A minibinder against Saccharolobus solfataricus orotate phosphoribosyltransferase

The binder covers a patch of strands and loops near the N-terminus of orotate phosphoribosyltransferase from Saccharolobus solfataricus, an enzyme of pyrimidine biosynthesis. This surface presents an exposed strand edge, aromatic and aliphatic side chains, and scattered polar and charged groups.

Target sequence: MNFAEVLLERKLLLIGSFVLTSGKVSPYYLDLRPLPNYPEFYDIVNQAIKKAKDIPHDIIVGIATGGVPLSAFIACNLKEPMGYIRIEKKGHGTNRTLELDVKGKRVLLVDDVATTGVSIEKATLEILNGGGKVSDALVIIDRQEGASQRLEKLGVKLHSLFKISEILDELLKSDKLKDNEKKSILDYLVKNVEK

Starting binder, 85 residues: MNIDELVLAVAKWLQKNLYPGESIEVLLKLEEEKDGIKIYYVIVDKGDSVDEYTLVYDEDDDEAYLGPYPYKSLNDDFIKVDLNQ

Predicted structure:
Amino acid sequence: MNFAEVLLERKLLLIGSFVLTSGKVSPYYLDLRPLPNYPEFYDIVNQAIKKAKDIPHDIIVGIATGGVPLSAFIACNLKEPMGYIRIEKKGHGTNRTLELDVKGKRVLLVDDVATTGVSIEKATLEILNGGGKVSDALVIIDRQEGASQRLEKLGVKLHSLFKISEILDELLKSDKLKDNEKKSILDYLVKNVEK
Amino acid sequence: MNIDELVLAVAKWLQKNLYPGESIEVLLKLEEEKDGIKIYYVIVDKGDSVDEYTLVYDEDDDEAYLGPYPYKSLNDDFIKVDLNQ
């Protein structure tokens, strides 16, 4: 079973016409926070470890909460120090993790999903304020909603194991979707990937 | 009320009554429609987790009821949503 099919089976990816408070309609809802509940998470961990080995860093820092399990498994495998940052609505994530020592260290930031990149941006700025450096972030899925471009302005390269377009393309090849769902996904990919 | 108005009214009611002081995002998905009654799947994303509900919306009376997901029937576990707040 490929990852796109795992996402459907484990209900981490829901397909349908989701109407948001903005009035926008999305053909999917994606939530990776439950992914560590399932054995398929270890395949993701293995892929992330391979990527992390090729990215220069001194310490791995997970963005809470979705990024913390992956960060811990990477750090454990590589025998490297780790920490985490909680980004809260009050904007005091690092105050809650005051024991994080990044001074003079190159940080690899890790999260489960990148959307607009705001959480990774905030974490980057807190690391810089603490005397550290961020050149790279790693996520499981890049939703391709502007995170890479936002982070590039900070000198941060976004790495992903998957892009949402790749996941949706794989579902279009499957027999798991209704015809109207396939049409909605195709329309979404044309509007959002090519723009 | 149309879907754009409904999602905003439900989100406002949820924020005030069930999620005071929390940062939430509300999503509606129509699952069933019969005789002017619409059954919506409701996702409330709290940042760290989600809560799931059923919204039963009566178009004719502009009345909404929130209860457990998945939907089985309108029963005492459902509470009225004030759409005019």
């Amino acid at each position: 079973m490929n990852f796109a099919e795992v996402l459907l089976e484990r209900k981490l990816l829901l397909i349908g016409s989701f109407v948001l408070t903005s009035g926008k309609v999305s053909p999917y809802y994606l939530d990776l926070r439950p992914l560590p509940n399932y054995p398929e998470f270890y395949d993701i961990v293995n892929q992330a470890i391979k990527k992390a080995k090729d990215i220069p860093h001194d310490i791995i820092v997970g963005i809470a909460t979705g990024g913390v399990p992956l960060s811990a498994f990477i750090a454990c495998n590589l025998k490297e120090p780790m920490g985490y940052i909680r980004i809260e609505k009050k904007g005091h994530g690092t105050n809650r993790t005051l024991e994080l020592d990044v001074k003079g260290k190159r940080v690899l930031l890790v999260d489960d999903v990148a959307t607009t990149g705001v959480s990774i941006e905030k974490a980057t700025l807190e690391i810089l304020n603490g005397g550290g450096k961020v050149s790279d972030a790693l996520v499981i899925i890049d939703r391709q909603e502007g995170a890479s471009q936002r982070l590039e302005k900070l000198g941060v390269k976004l790495h992903s194991l998957f892009k949402i377009s790749e996941i949706l393309d794989e579902l279009l090849k499957s027999d798991k979707l209704k015809d109207n769902e396939k049409k909605s996904i195709l329309d979404y990919l044309v509007k959002n990937v090519e723009k | 009320m149309n879907i754009d108005e409904l999602v905003l009214a439900v989100a406002k009611w949820l924020q005030k009554n069930l999620y005071p002081g929390e940062s939430i995002e509300v999503l509606l998905k129509l699952e069933e429609e019969k005789d002017g009654i619409k059954i919506y799947y409701v996702i409330v994303d709290k940042g760290d987790s989600v809560d799931e509900y059923t919204l039963v919306y009566d178009e004719d009376d502009d009345e909404a009821y929130l209860g457990p997901y998945p939907y089985k029937s309108l029963n005492d576990d459902f509470i009225k949503v004030d759409l005019n707040q």

All structures and binding outcomes described here come from computational prediction, not from measurement.

At the outset, the binder's first helix lies against target Val19, Leu20 and Thr21. Its first strand pairs with the target backbone at Val19, and its second strand reaches target Leu14, Phe18, Tyr29 and Arg33. Each candidate makes one edit to the baseline, the best design so far, and is compared with it.

1. Ile43→Thr changes a residue in the binder's second strand that rests on target Phe18 and Tyr29. The candidate ranks worse and is set aside. Thr43 keeps no steady contact with the target, and the binder shifts, with its Tyr41 leaving target Leu14. A polar hydroxyl is probably a poor partner for this aromatic patch.

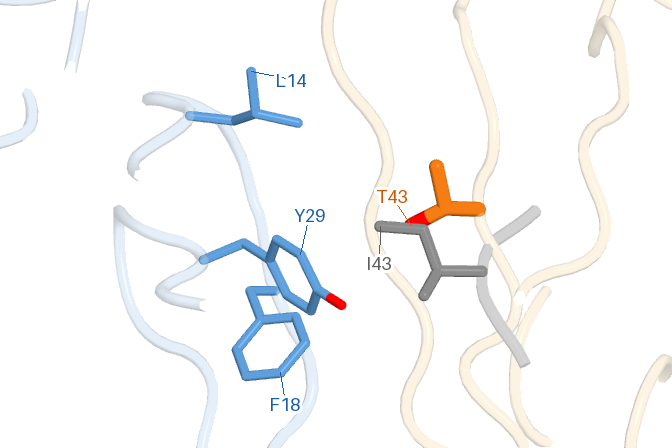
Ile43→Thr, with the old side chain in gray, the new one in orange, and target Leu14, Phe18 and Tyr29 in blue. Dashes in these pictures mark polar contacts in a single prediction; the text follows the consensus of the predictions, so the two can differ.

2. Ile43→Val edits the same contact with target Phe18 and Tyr29. The calculation strongly favors it, and it becomes the baseline. Val43 touches only Tyr29, and the binder shifts so that its Ile3 meets target Ser17, while its Asp4 hydrogen-bonds to that serine and leans on target Val25. Valine has nearly the shape of threonine, which suggests that a side chain both compact and nonpolar lets the binder settle better.

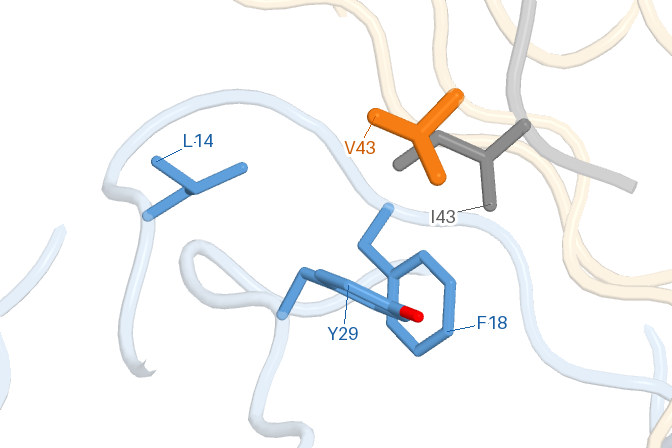
Ile43→Val beside target Leu14, Phe18 and Tyr29.

3. Ile3→Val trims a residue in the binder's first helix that now touches target Ser17. The ranking is essentially unchanged, and the baseline keeps isoleucine. Valine makes the same contact, so the extra carbon appears to contribute little.

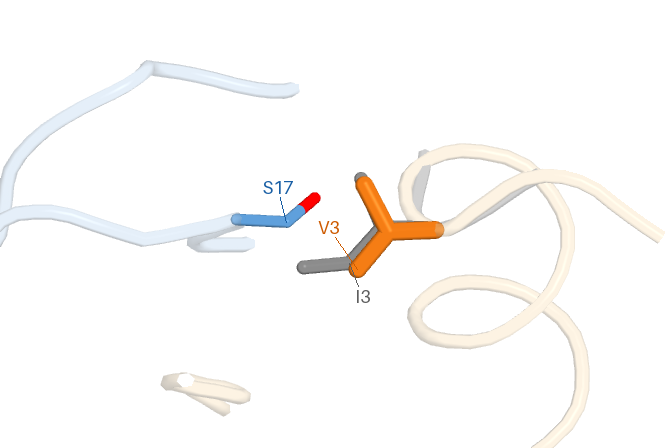
Ile3→Val beside target Ser17.

4. Asp45→Val replaces a second-strand residue that lies against and hydrogen-bonds to target Tyr29, forms a salt bridge with target Arg33, and sits near the like charge of target Asp31. The edit is disfavored and dropped. Val45 contacts target Phe18 and Tyr29, but its polar links are gone, as is the hydrogen bond from the backbone of binder Gly47 to Arg33. New contacts elsewhere, including a salt bridge from binder Asp48 to Arg33, apparently do not compensate.

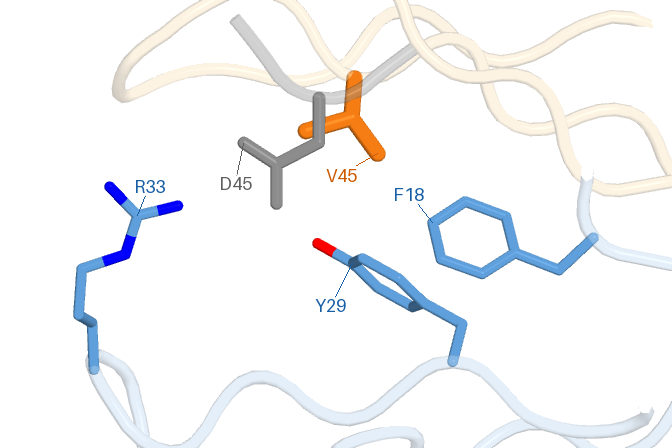
Asp45→Val with target Phe18, Tyr29 and Arg33.

5. Lys46→Asp reverses the charge of a binder loop residue that has no lasting contact with the target. This candidate ranks worse, so lysine stays. Asp46 also finds no partner, and binder Lys29 loses its contact with target Leu14. The local contacts do not explain the result, though an indirect effect on the loop is possible.

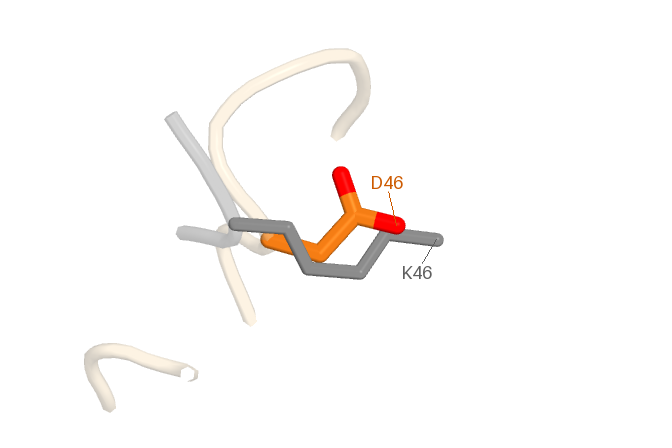
Lys46→Asp, with no target residue close enough to be drawn.

6. Leu30→Glu puts an acid in the binder's first strand, where leucine only grazes target Lys178. The calculation favors the edit, and it is carried forward. Glu30 is also only in marginal contact with the lysine. Attraction between opposite charges, which needs no close packing, is a plausible reason, although no steady salt bridge appears in this candidate.

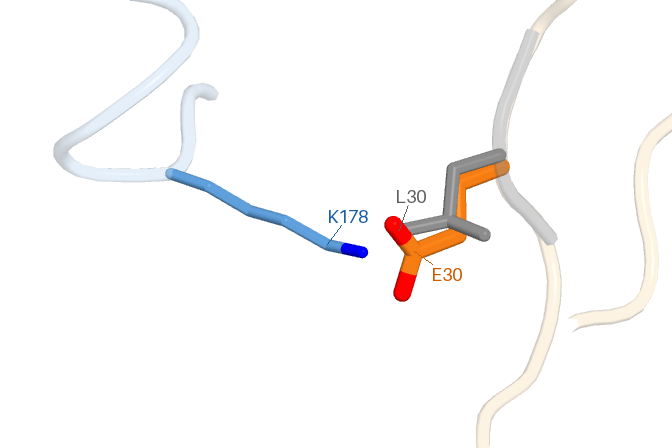
Leu30→Glu near target Lys178.

7. Asp62→Asn removes a charge from the binder's fourth strand, at a position without a steady target partner. The candidate ranks level with the baseline and is not adopted. Asn62 likewise stays out of the interface, which fits the lack of effect.

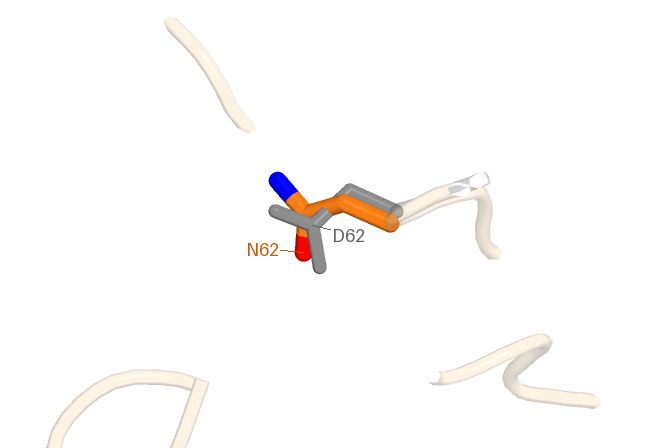
Asp62→Asn, with no target residue near enough to show.

8. Val7→Ser alters a first-helix residue that lies against target Ser17, Val19 and Val25. It ranks better and becomes the baseline. Ser7 exchanges that packing for a hydrogen bond to Ser17, and binder Ala11, one turn along, comes into contact with Val19. The smaller side chain may help both by pairing with the target hydroxyl and by letting the helix approach more closely.

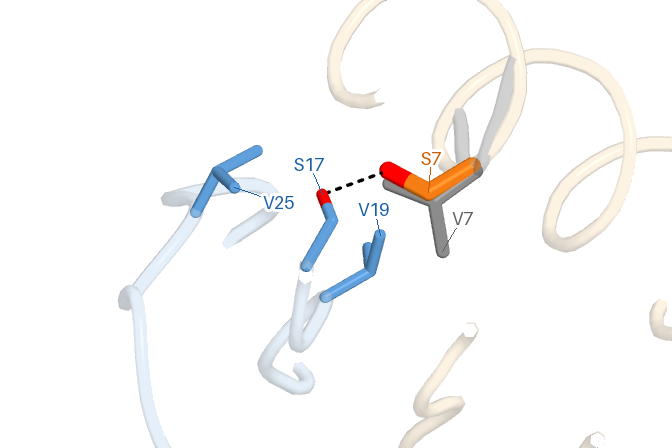
Val7→Ser with target Ser17, Val19 and Val25.

9. Ala11→Lys places a long, charged side chain where the binder's alanine meets target Val19. The calculation strongly disfavors it, and alanine is retained. No reliable bound arrangement is predicted, so the new contacts cannot be described. Lysine probably lacks room here, and burying its charge against a valine would be costly.

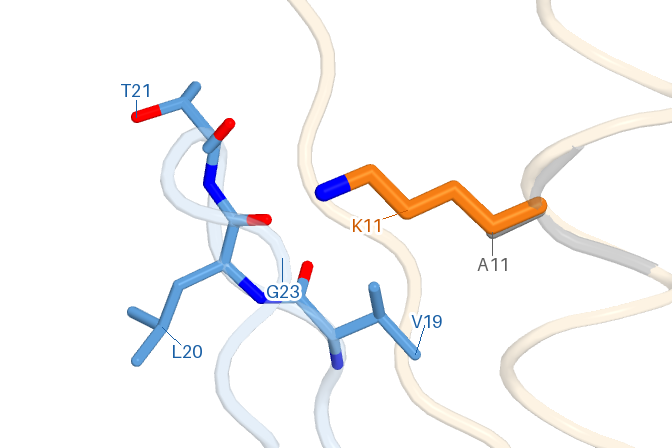
Ala11→Lys laid onto the earlier design's pose, with target Val19, Leu20, Thr21 and Gly23.

10. Asp48→Glu lengthens an acidic binder loop residue that just brushes target Arg33. The ranking hardly moves, and the baseline stands. Glu48 remains on the fringe of the arginine, so its added reach seems to bring no useful interaction.

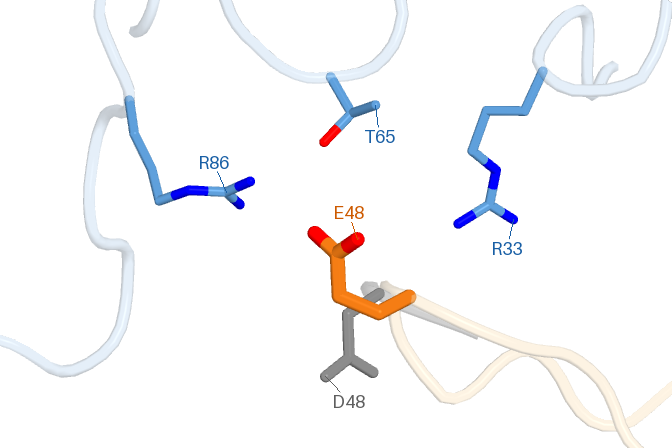
Asp48→Glu with target Arg33, Thr65 and Arg86.

11. Ile24→Leu moves the branch point of a binder loop residue in glancing contact with target Thr21. The calculation has no clear preference, and isoleucine stays. Leu24 is equally peripheral. A hydrogen bond appears elsewhere, between binder Tyr69 and target Lys11, without evident benefit.

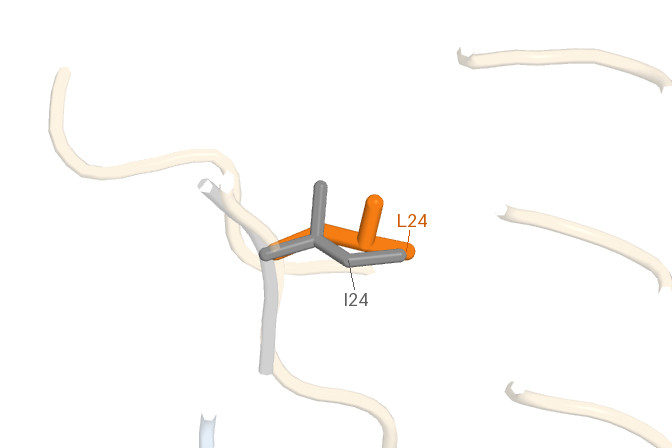
Ile24→Leu, with no target residue within drawing distance.

12. Asp45→Asn keeps the shape but removes the charge of the binder residue linked to target Tyr29 and Arg33. The candidate ranks worse and is not kept. Asn45 preserves both the packing and the hydrogen bond with Tyr29 but cannot form the salt bridge. Elsewhere, binder Glu25 loses its hydrogen bond to target Thr21, while binder Glu30 gains a salt bridge with target Lys178. Pairing with Arg33 seems to matter more than relieving any repulsion from target Asp31.

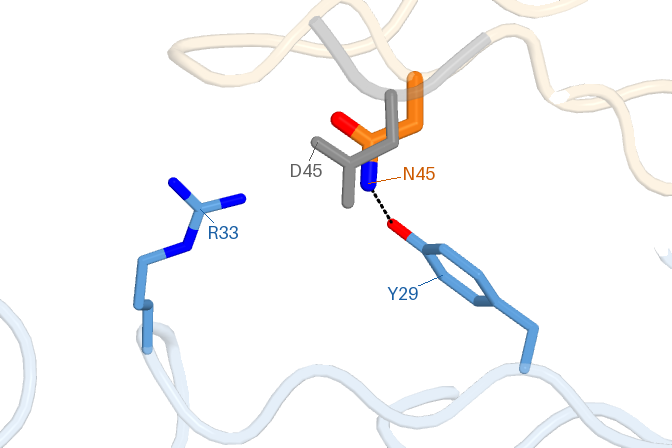
Asp45→Asn beside target Tyr29 and Arg33.

13. Leu8→Ala shortens a first-helix residue that covers target Val19 and Val25. It is disfavored by the calculation, leaving the baseline as it was. Ala8 scarcely reaches Val19, and binder Asp4 loses contact with Val25. The lost hydrophobic packing probably outweighs the salt bridge that again forms between binder Glu30 and target Lys178.

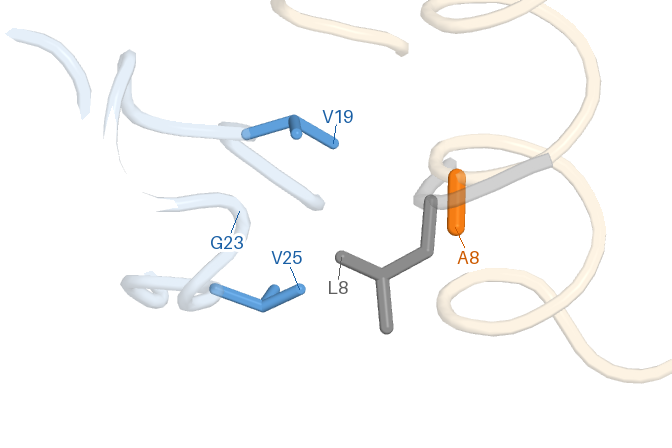
Leu8→Ala with target Val19, Gly23 and Val25.

14. Val26→Phe enlarges a first-strand residue whose backbone hydrogen-bonds to the backbone of target Val19. The candidate ranks far worse and is discarded. Phe26 keeps that bond and adds packing against Val19, so the contacts alone do not account for the drop. The ring may crowd the binder's own fold where strand and helix meet the target.

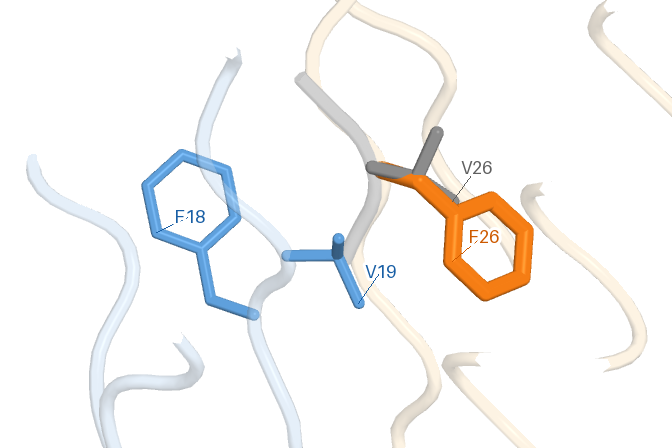
Val26→Phe beside target Phe18 and Val19.

15. Leu27→Tyr changes a first-strand residue nestled among target Leu14, Gly16, Phe18 and Tyr29. The edit is strongly disfavored, and leucine remains. Tyr27 keeps those neighbors, touches target Ile15 and hydrogen-bonds to its backbone, but binder Lys29 and Tyr41 both lose contact with Leu14. The larger, more polar ring likely gains its own contacts at the expense of the surrounding fit.

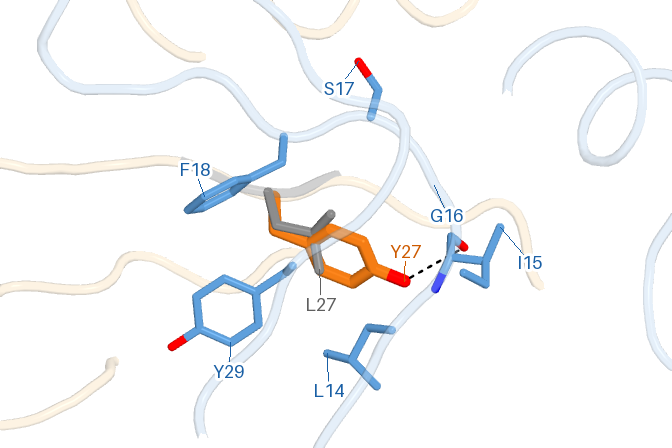
Leu27→Tyr among target Leu14, Ile15, Gly16, Ser17, Phe18 and Tyr29.

16. Asp45→Gln puts a longer, neutral side chain in place of the binder acid that engages target Tyr29 and Arg33. It ranks worse, and aspartate stays. Gln45 still touches Tyr29 but makes neither the hydrogen bond nor the salt bridge, and binder Gly47 loses its backbone bond to Arg33. As with valine, binder Asp48 takes up the arginine, apparently an inadequate substitute for an acid at position 45.

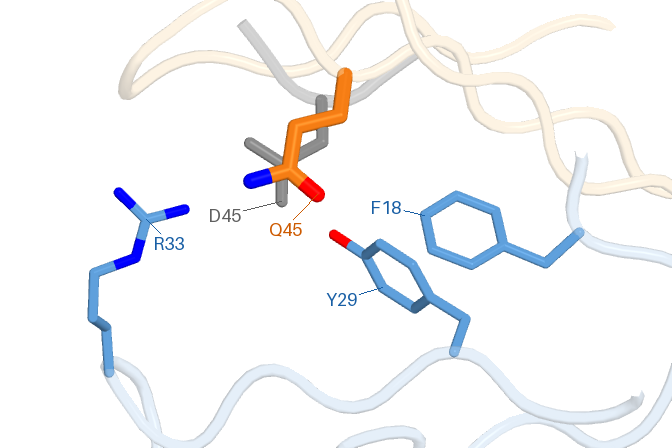
Asp45→Gln with target Phe18, Tyr29 and Arg33.

17. Glu25→Leu replaces a first-strand residue that runs along target Phe18, Leu20 and Thr21 and hydrogen-bonds to the Thr21 backbone. The calculation disfavors this candidate, and it is not adopted. Leu25 touches the same residues but cannot make the hydrogen bond. Glutamate probably suits the site because its carbon chain packs while its tip accepts a bond from the backbone.

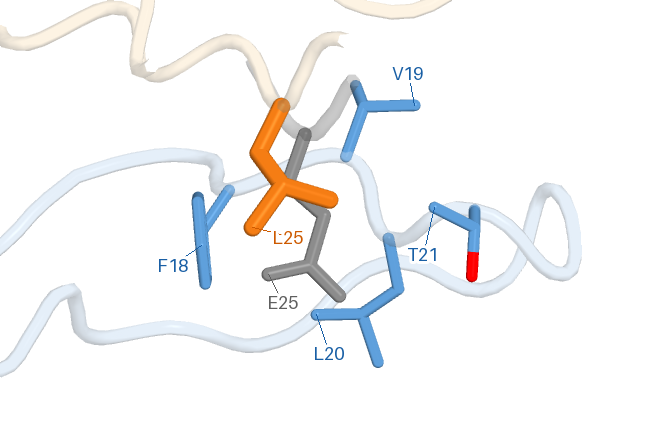
Glu25→Leu with target Phe18, Val19, Leu20 and Thr21.

18. Asp4→Gly removes a first-helix side chain that hydrogen-bonds to target Ser17 and rests on target Val25. The result ranks worse than the baseline, which is retained. Gly4 loses both interactions and has only slight contact with Ser17. That loss is the likely cause, perhaps compounded by glycine's tendency to loosen a helix.

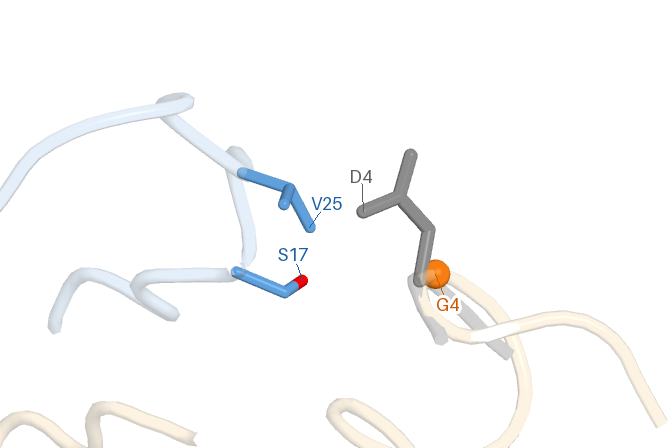
Asp4→Gly beside target Ser17 and Val25.

The best design overall is candidate 8, which carries Ile43→Val, Leu30→Glu and Val7→Ser. It ranks far better than the starting binder, and its interface is predicted with confidence.

Final binder: MNIDELSLAVAKWLQKNLYPGESIEVLLKEEEEKDGIKIYYVVVDKGDSVDEYTLVYDEDDDEAYLGPYPYKSLNDDFIKVDLNQ

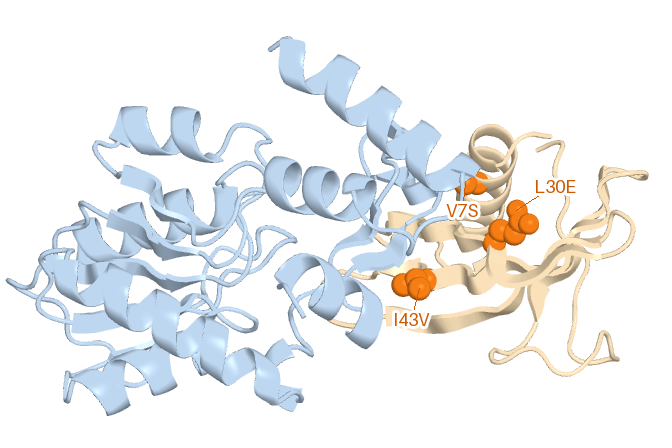
The whole final complex, with the target in pale blue, the binder in pale orange, and the side chains that differ from the start as orange spheres.

The predictions favor a binder that pairs with the target's strand edge, through backbone bonds from binder Val26 and Leu28 to target Val19 and Ser17, and flanks that pairing with nonpolar side chains of modest size. Among the residues tried, valine is preferred at binder positions 26 and 43, and leucine at 27. On the helix, Leu8 and the small Ala11 cover target Val19, while Asp4 and Ser7 hydrogen-bond to target Ser17.

Around this core, the predictions favor Asp45 for target Tyr29 and Arg33, Glu25 for the backbone of target Thr21, and Glu30 near target Lys178. Binder Lys29 and Tyr41 also contact target Leu14, and Lys29 forms a salt bridge with target Glu181, but no candidate tests either position.

Conservative edits at binder positions 3, 24, 48 and 62 make little difference. The changes predicted to be most harmful are phenylalanine at 26, tyrosine at 27 and lysine at 11. The calculation also disfavors neutral replacements at 45, threonine at 43, leucine at 25, aspartate at 46, and cutting back the side chains at 4 and 8.